Researcher: The target is a CD40 ligand-like protein from Sauria: MQTGIPKRGASIHLAGVSSQAKVLHWKNTIYAPKDDAFSNQDGKITVSKDGRYYIYAQVTFCSKPELHAPFNVRVYLNLPSETDQLLLKGVGTYSTSEDLCGLQSIHVGRVVELRSGHTIFVNVTDLSRVDYAHGHTYLGLIQLS

The starting design is a 78-residue minibinder: GLEEIEEDFQIIVEFAIEQIGNGIEFTIDQVENNPDLTEEDVEEYIEFIIDNIPMFIRVFIVFLEEQLEDDDDDDDDD

Predicted complex (target, then binder):
Amino acid sequence: MQTGIPKRGASIHLAGVSSQAKVLHWKNTIYAPKDDAFSNQDGKITVSKDGRYYIYAQVTFCSKPELHAPFNVRVYLNLPSETDQLLLKGVGTYSTSEDLCGLQSIHVGRVVELRSGHTIFVNVTDLSRVDYAHGHTYLGLIQLS
Amino acid sequence: GLEEIEEDFQIIVEFAIEQIGNGIEFTIDQVENNPDLTEEDVEEYIEFIIDNIPMFIRVFIVFLEEQLEDDDDDDDDD
């Protein structure tokens, strides 16, 4: 029987931010406390604590009928001295009207074991089509154990 | 099993409540301590807090869908 106040593990929720880089970039919300368990540099989130994490992401993008190609969201684990490992892939199909830009969202998430120094980043088919309005594009990690 | 999923889900819910609570605390702090704050600023902060609710509902749904699909695949052959 546990008698003390439960202590929640490390967690972070990040909003997408526009950049000219090849991967999505992230910022803390203005009211989120800083958490030393994570670093955020060049779109890459590094954990400092071993654990089992729920990783989730949503990407909202401008869907256009004339493009026809699927939009992909890919979450990668970067391991030192190894090829990046694909953890999650989401695919958007077009359900378009003929408007200039129909917004569509892709949602992904899984539980994964991470070790200190492991790094997460997110790629998409076309960064220029990503929508950054509040609640549209985000990435989070929640330590479960 | 279902017990582990329930424990994990409770952690995710507690995180979501904390994020909503942080937004409320920030807004109160701004109202009390920021002399330049406008009514429009407050409305925007409140809108952000309200928008977190459907966002985290979606985060919950994605978690459950992923976990239950894994459990279904593993069990039925025995």
């Amino acid at each position: 029987m546990q008698t003390g106040i439960p202590k929640r593990g490390a967690s972070i929720h990040l909003a997408g931010v526009s950049s000219q880089a090849k991967v999505l970039h992230w910022k803390n919300t203005i009211y989120a406390p800083k958490d030393d368990a994570f670093s955020n540099q060049d779109g890459k989130i590094t954990v400092s604590k071993d654990g089992r994490y729920y990783i989730y992401a949503q990407v909202t993008f401008c869907s256009k009928p004339e493009l026809h190609a699927p939009f992909n969201v890919r979450v990668y684990l970067n391991l030192p001295s190894e090829t990046d490992q694909l953890l999650l892939k989401g695919v958007g199909t077009y359900s378009t009207s003929e408007d200039l830009c129909g917004l569509q969202s892709i949602h992904v998430g899984r539980v994964v074991e991470l070790r200190s120094g492991h790094t997460i980043f997110v790629n998409v088919t076309d960064l220029s089509r990503v929508d950054y309005a509040h609640g549209h594009t985000y990435l989070g990690l929640i330590q479960l154990s | 099993g279902l017990e582990e999923i329930e424990e994990d889900f409770q952690i995710i819910v507690e995180f979501a409540i904390e994020q909503i609570g942080n937004g409320i605390e920030f807004t109160i702090d701004q109202v009390e301590n920021n002399p330049d704050l406008t009514e429009e600023d407050v409305e925007e902060y409140i809108e952000f807090i309200i928008d977190n609710i459907p966002m985290f509902i979606r985060v919950f749904i994605v978690f459950l869908e992923e976990q239950l699909e894994d459990d279904d695949d593993d069990d039925d052959d025995d």

How does it sit?

Modeller: Two helices lie across the target's strands. On the first, binder E4 and D8 form salt bridges with target R52, while I11, I12 and F15 cover a patch including target Y54, I142 and L144. On the second, M55, V59 and F63 meet target Y138, Y56 and Y54. All structures and outcomes here are computed, not measured. Each trial is compared with the incumbent, the best design so far.

Researcher: What happens with F56->D and Q67->F?

Modeller: They are predicted to be very damaging, leaving no reliable pose. Binder F56 rests on target H13, while Q67 only grazes target V111. Replacing a ring with a partly buried charge may be costly, though the swaps aren't separated.

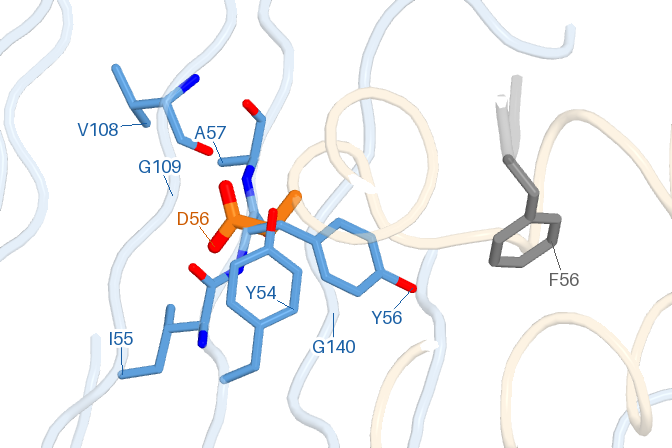
F56->D overlaid on the incumbent's pose near target Y54 and Y56, with the old side chain gray, the new orange and target residues blue. Throughout, dashed lines are the polar contacts of just the one model drawn; the text goes by what most predictions agree on, which may be fewer bonds.

Researcher: And R58->Q with F63->I?

Modeller: The calculation strongly disfavors them and finds no convincing placement. Binder R58 hydrogen-bonds to target Q58 and lies against target H107; F63 covers target Y54 and V111. Both replacements are shorter and may not reach those partners.

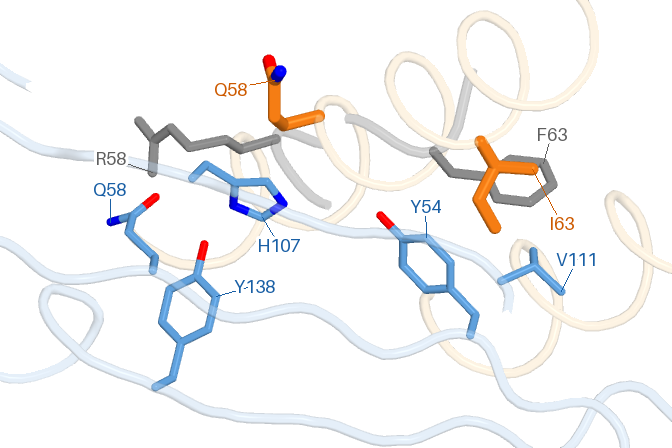
R58->Q and F63->I with target Y54, Q58, H107 and V111.

Researcher: What about Q19->Y and E66->H?

Modeller: Predicted binding is stronger, and this becomes the incumbent. Binder Q19 hardly reaches the target, whereas tyrosine lies against target H13, Y31 and A32 and hydrogen-bonds to target T29. Its ring plausibly fills unused space. Binder position 66 trades contact with target R110 for a hydrogen bond to target G109's backbone, and binder N22 gains one to target Y31's backbone. Either swap could account for the gain.

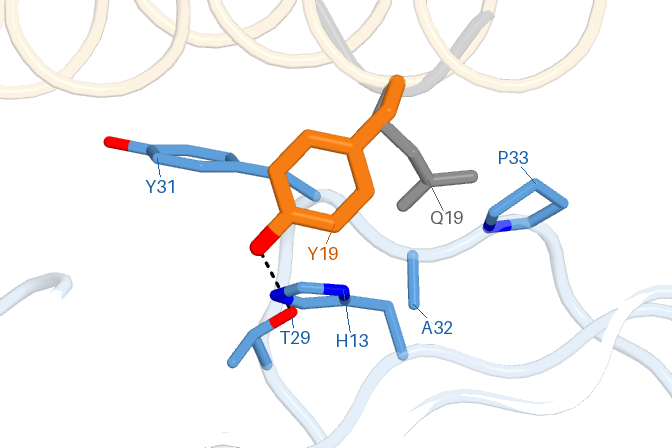
Q19->Y with target H13, T29, Y31 and A32.

Researcher: How do G23->H and F26->W fare?

Modeller: They are predicted to be advantageous, and both carry forward. On the first helix, histidine settles against target Y31, which glycine only brushes, and tryptophan keeps phenylalanine's contacts with target I30 and Y31. More ring surface on this loop probably helps, even though binder D51 and N52 lose contacts with target H134, and F56 leaves target H13.

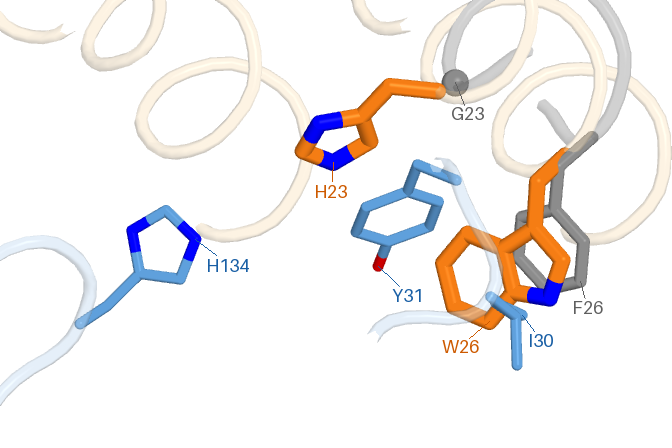
G23->H and F26->W with target I30, Y31 and H134.

Researcher: Take H23->V with V59->A.

Modeller: Predicted binding is much weaker. Binder V23 still touches target Y31, but A59 loses target Y56 while keeping target Y54. The pose shifts, and binder I12 leaves target I142 and L144. Alanine may be too small to seat the second helix, though valine could contribute.

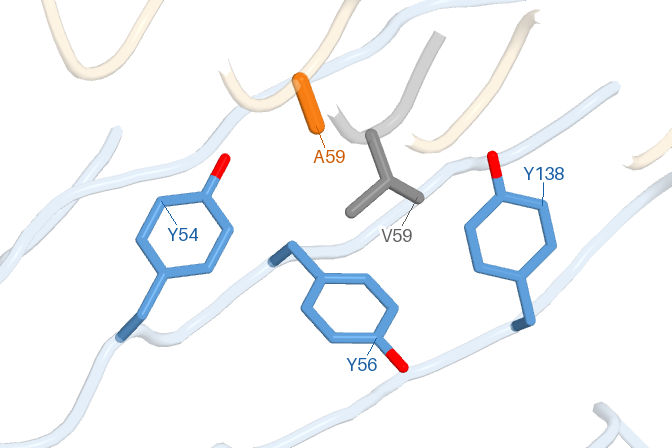
V59->A with target Y54, Y56 and Y138.

Researcher: And V59->I with V62->T?

Modeller: These are predicted to be tolerated, with no clear gain, so the incumbent stays. Isoleucine keeps valine's contacts and also reaches target Y138. Threonine, shaped much like valine, still sits on target V108 and G109. Branched side chains of similar size seem to suit both sites.

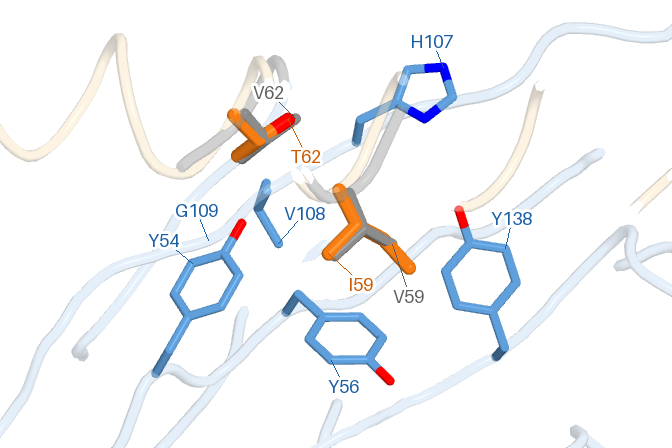
V59->I and V62->T with target Y54, Y56, V108, G109 and Y138.

Researcher: What do E14->D and H23->Y do?

Modeller: The pair is disfavored by the calculation. Binder D14 gains a salt bridge to target R8, which E14 scarcely touches, but binder E18 loses its own bridge and F15 its contact there. Tyrosine still meets target Y31, yet binder N22's hydrogen bond to that residue disappears. The new bridge may simply displace an old one.

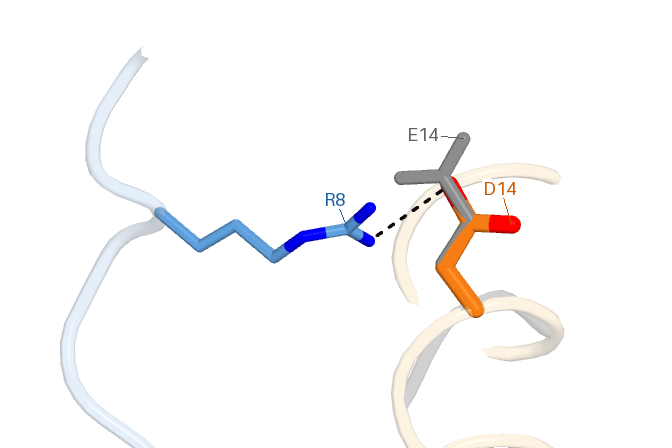
E14->D with target R8.

Researcher: How about I11->F and H66->Y?

Modeller: Predicted binding is far weaker, and the pose becomes uncertain. In the incumbent, binder I11 rests on target L144 and H66 on target R110. Either larger ring might crowd its site.

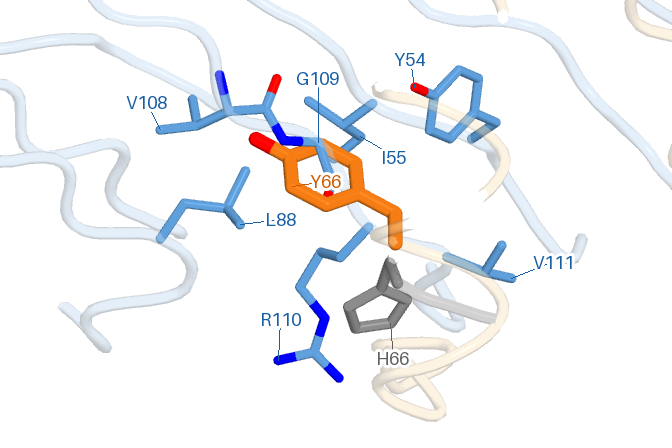
H66->Y overlaid on the incumbent's pose near target G109, R110 and V111.

Researcher: And Y19->Q with H66->E?

Modeller: This is strongly disfavored, with no dependable pose. Restoring the starting residues removes the binder's ring from target H13, Y31 and A32, and its histidine from target R110. Glutamate could in principle pair with that arginine, but the earlier swaps appear to matter jointly, even with H23 and W26 present.

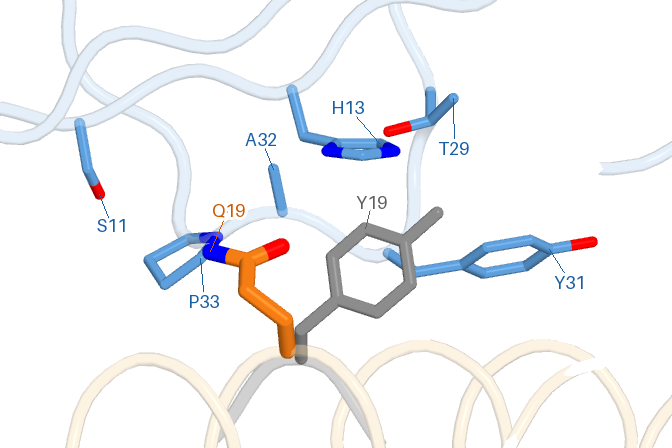
Y19->Q overlaid on the incumbent's pose near target H13, Y31 and A32.

Researcher: What of F48->N and H66->T?

Modeller: Predicted binding is about the same, and neither is kept. Binder N48 maintains contact with target H134 and adds a hydrogen bond involving the backbone. T66 only skims target G109 and R110. Histidine thus seems dispensable, which hints that Y19 matters more in the previous trial.

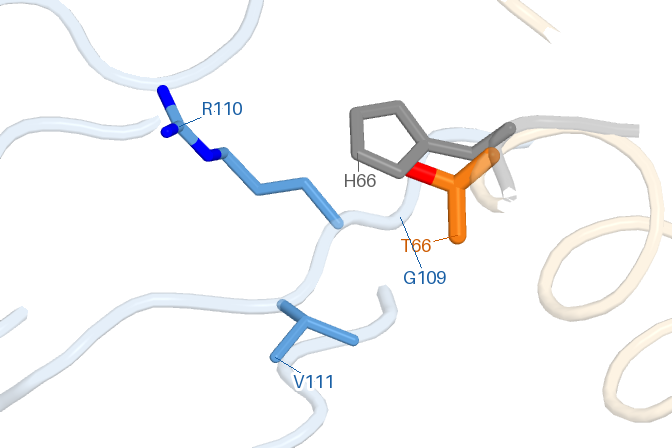
H66->T with target G109, R110 and V111.

Researcher: Suppose E4->Q and H23->F.

Modeller: The prediction is that they are severely damaging; the binder has no trustworthy position. Glutamine lacks the charge for binder E4's salt bridge with target R52. Phenylalanine keeps a ring available for target Y31 but lacks histidine's polar nitrogens. Either change may be responsible.

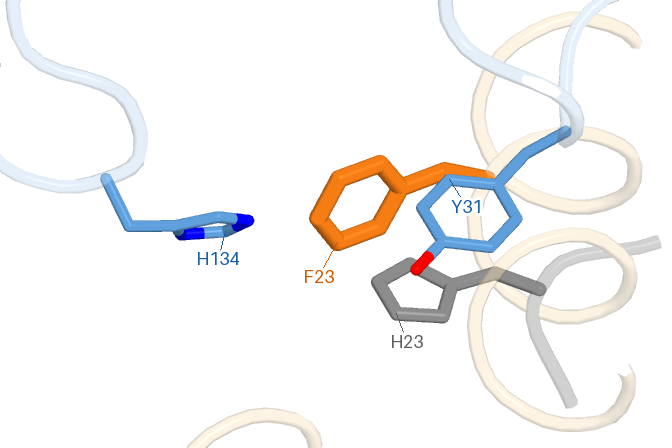
H23->F overlaid on the incumbent's pose near target Y31 and H134.

Researcher: And I12->R with E18->A?

Modeller: They are heavily disfavored, and no clear pose emerges. Binder I12 nestles among target Y54, I142 and L144, a greasy patch that probably suits a charged arginine poorly. Alanine also gives up binder E18's salt bridge with target R8 and likely its contact with target P33.

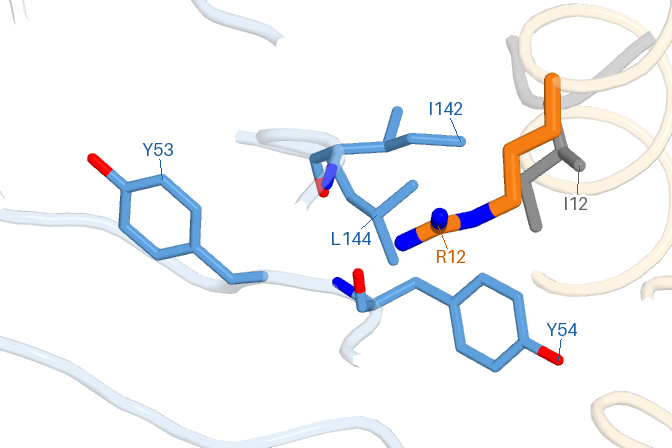
I12->R overlaid on the incumbent's pose near target Y54, I142 and L144.

Researcher: What comes of E18->D and F48->L?

Modeller: They are tolerated in the calculation, leaving the incumbent in place. Binder L48 still meets target H134, while the shorter D18 makes no lasting contact. The bridge to target R8 therefore looks expendable, pointing toward I12->R as the likelier problem before.

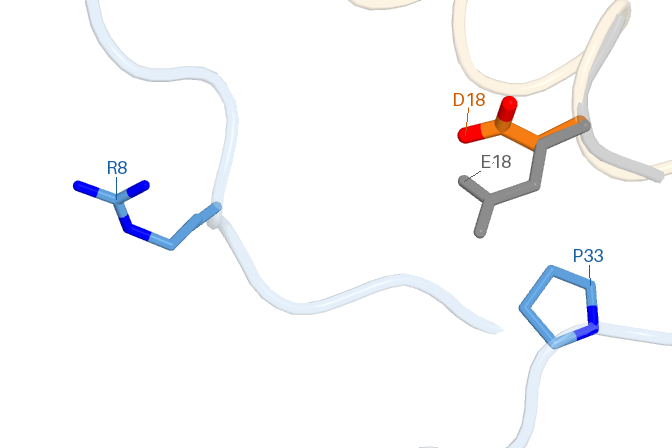
E18->D with target R8 and P33.

Researcher: Consider D8->A with F63->W.

Modeller: Predicted binding falls sharply, without a credible pose. Alanine removes binder D8's salt bridge with target R52, and tryptophan may be too bulky for binder F63's place against target Y54 and V111. Their shares of the loss are unknown.

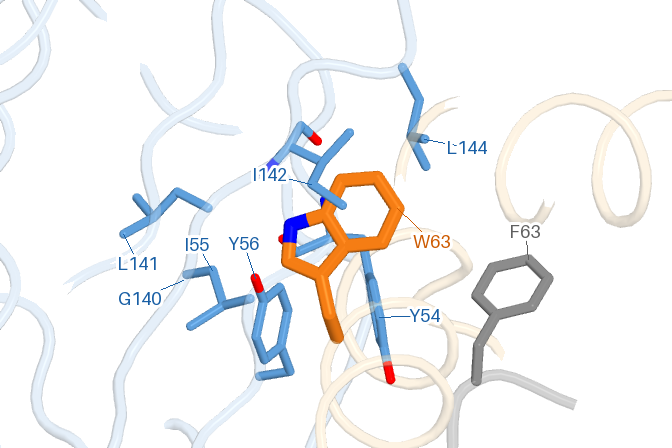
F63->W overlaid on the incumbent's pose near target Y54, Y56 and I142.

Researcher: And E4->A with E14->D?

Modeller: The calculation strongly disfavors these and cannot place the binder with confidence. Binder E4's bridge to target R52 is again removed. Since D14, near target R8, allows a pose in an earlier trial, losing the acid at position 4 is the stronger suspect.

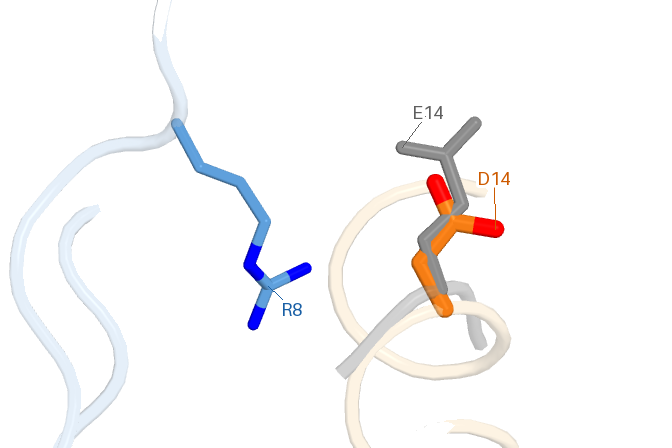
E14->D overlaid on the incumbent's pose beside target R8.

Researcher: How do E14->Y and F56->L turn out?

Modeller: They are predicted to be highly damaging, with the placement left unresolved. In the incumbent, binder E14 only grazes target R8, and F56 only grazes target Y56. These contacts don't explain the result, though F56 might support the binder's own fold.

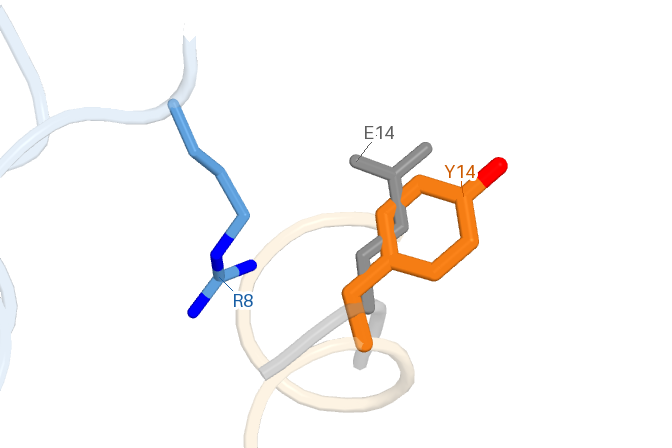
E14->Y overlaid on the incumbent's pose beside target R8.

Researcher: What about F15->A and F48->Y?

Modeller: Predicted binding is much weaker, and no firm pose remains. Binder F15 spans target R8, S11, H13, P33 and I142, so alanine would leave a wide gap. Binder position 48, beside target H134, accepts other residues, making F15->A the more probable cause.

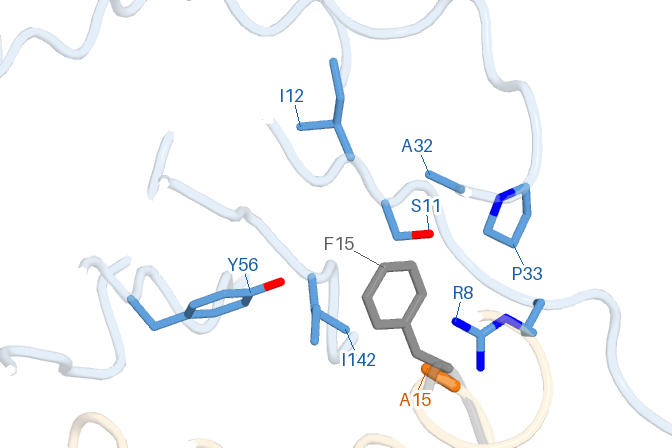
F15->A overlaid on the incumbent's pose near target R8, S11, P33 and I142.

Researcher: Which design is best overall?

Modeller: The one carrying Q19->Y, G23->H, F26->W and E66->H. It has a confidently modelled interface and much stronger predicted binding than the start.

Its sequence is: GLEEIEEDFQIIVEFAIEYIGNHIEWTIDQVENNPDLTEEDVEEYIEFIIDNIPMFIRVFIVFLEHQLEDDDDDDDDD

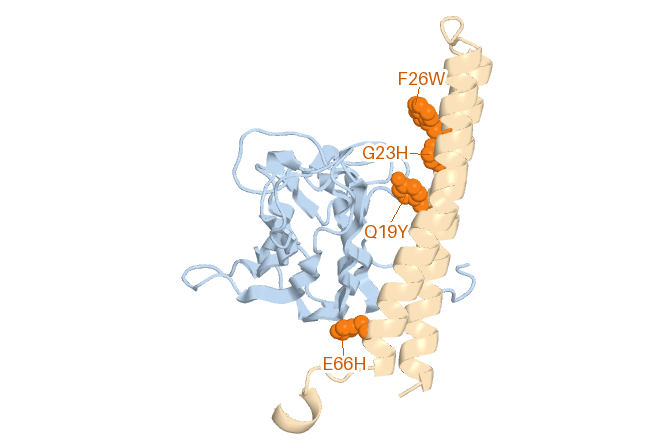
The final complex, target pale blue and binder pale orange, with side chains that differ from the start as orange spheres.

Researcher: What does this target want from a binder?

Modeller: Since swaps come in pairs, single positions are inferences. The predictions favor acids at binder positions 4 and 8 facing target R52, and hydrophobic I11, I12 and F15 over the strands around target I142 and L144. They favor rings along the target's T29 to A32 loop, supplied by binder Y19, H23 and W26. On the second helix, they favor keeping F56 and R58, with valine or isoleucine at 59 and phenylalanine at 63 against target Y54. Binder positions 18, 48, 62 and 66 allow some variation. Avoid neutralizing the acids facing target R52, putting charge into the hydrophobic patch, shrinking binder F15 or V59, or resizing F63.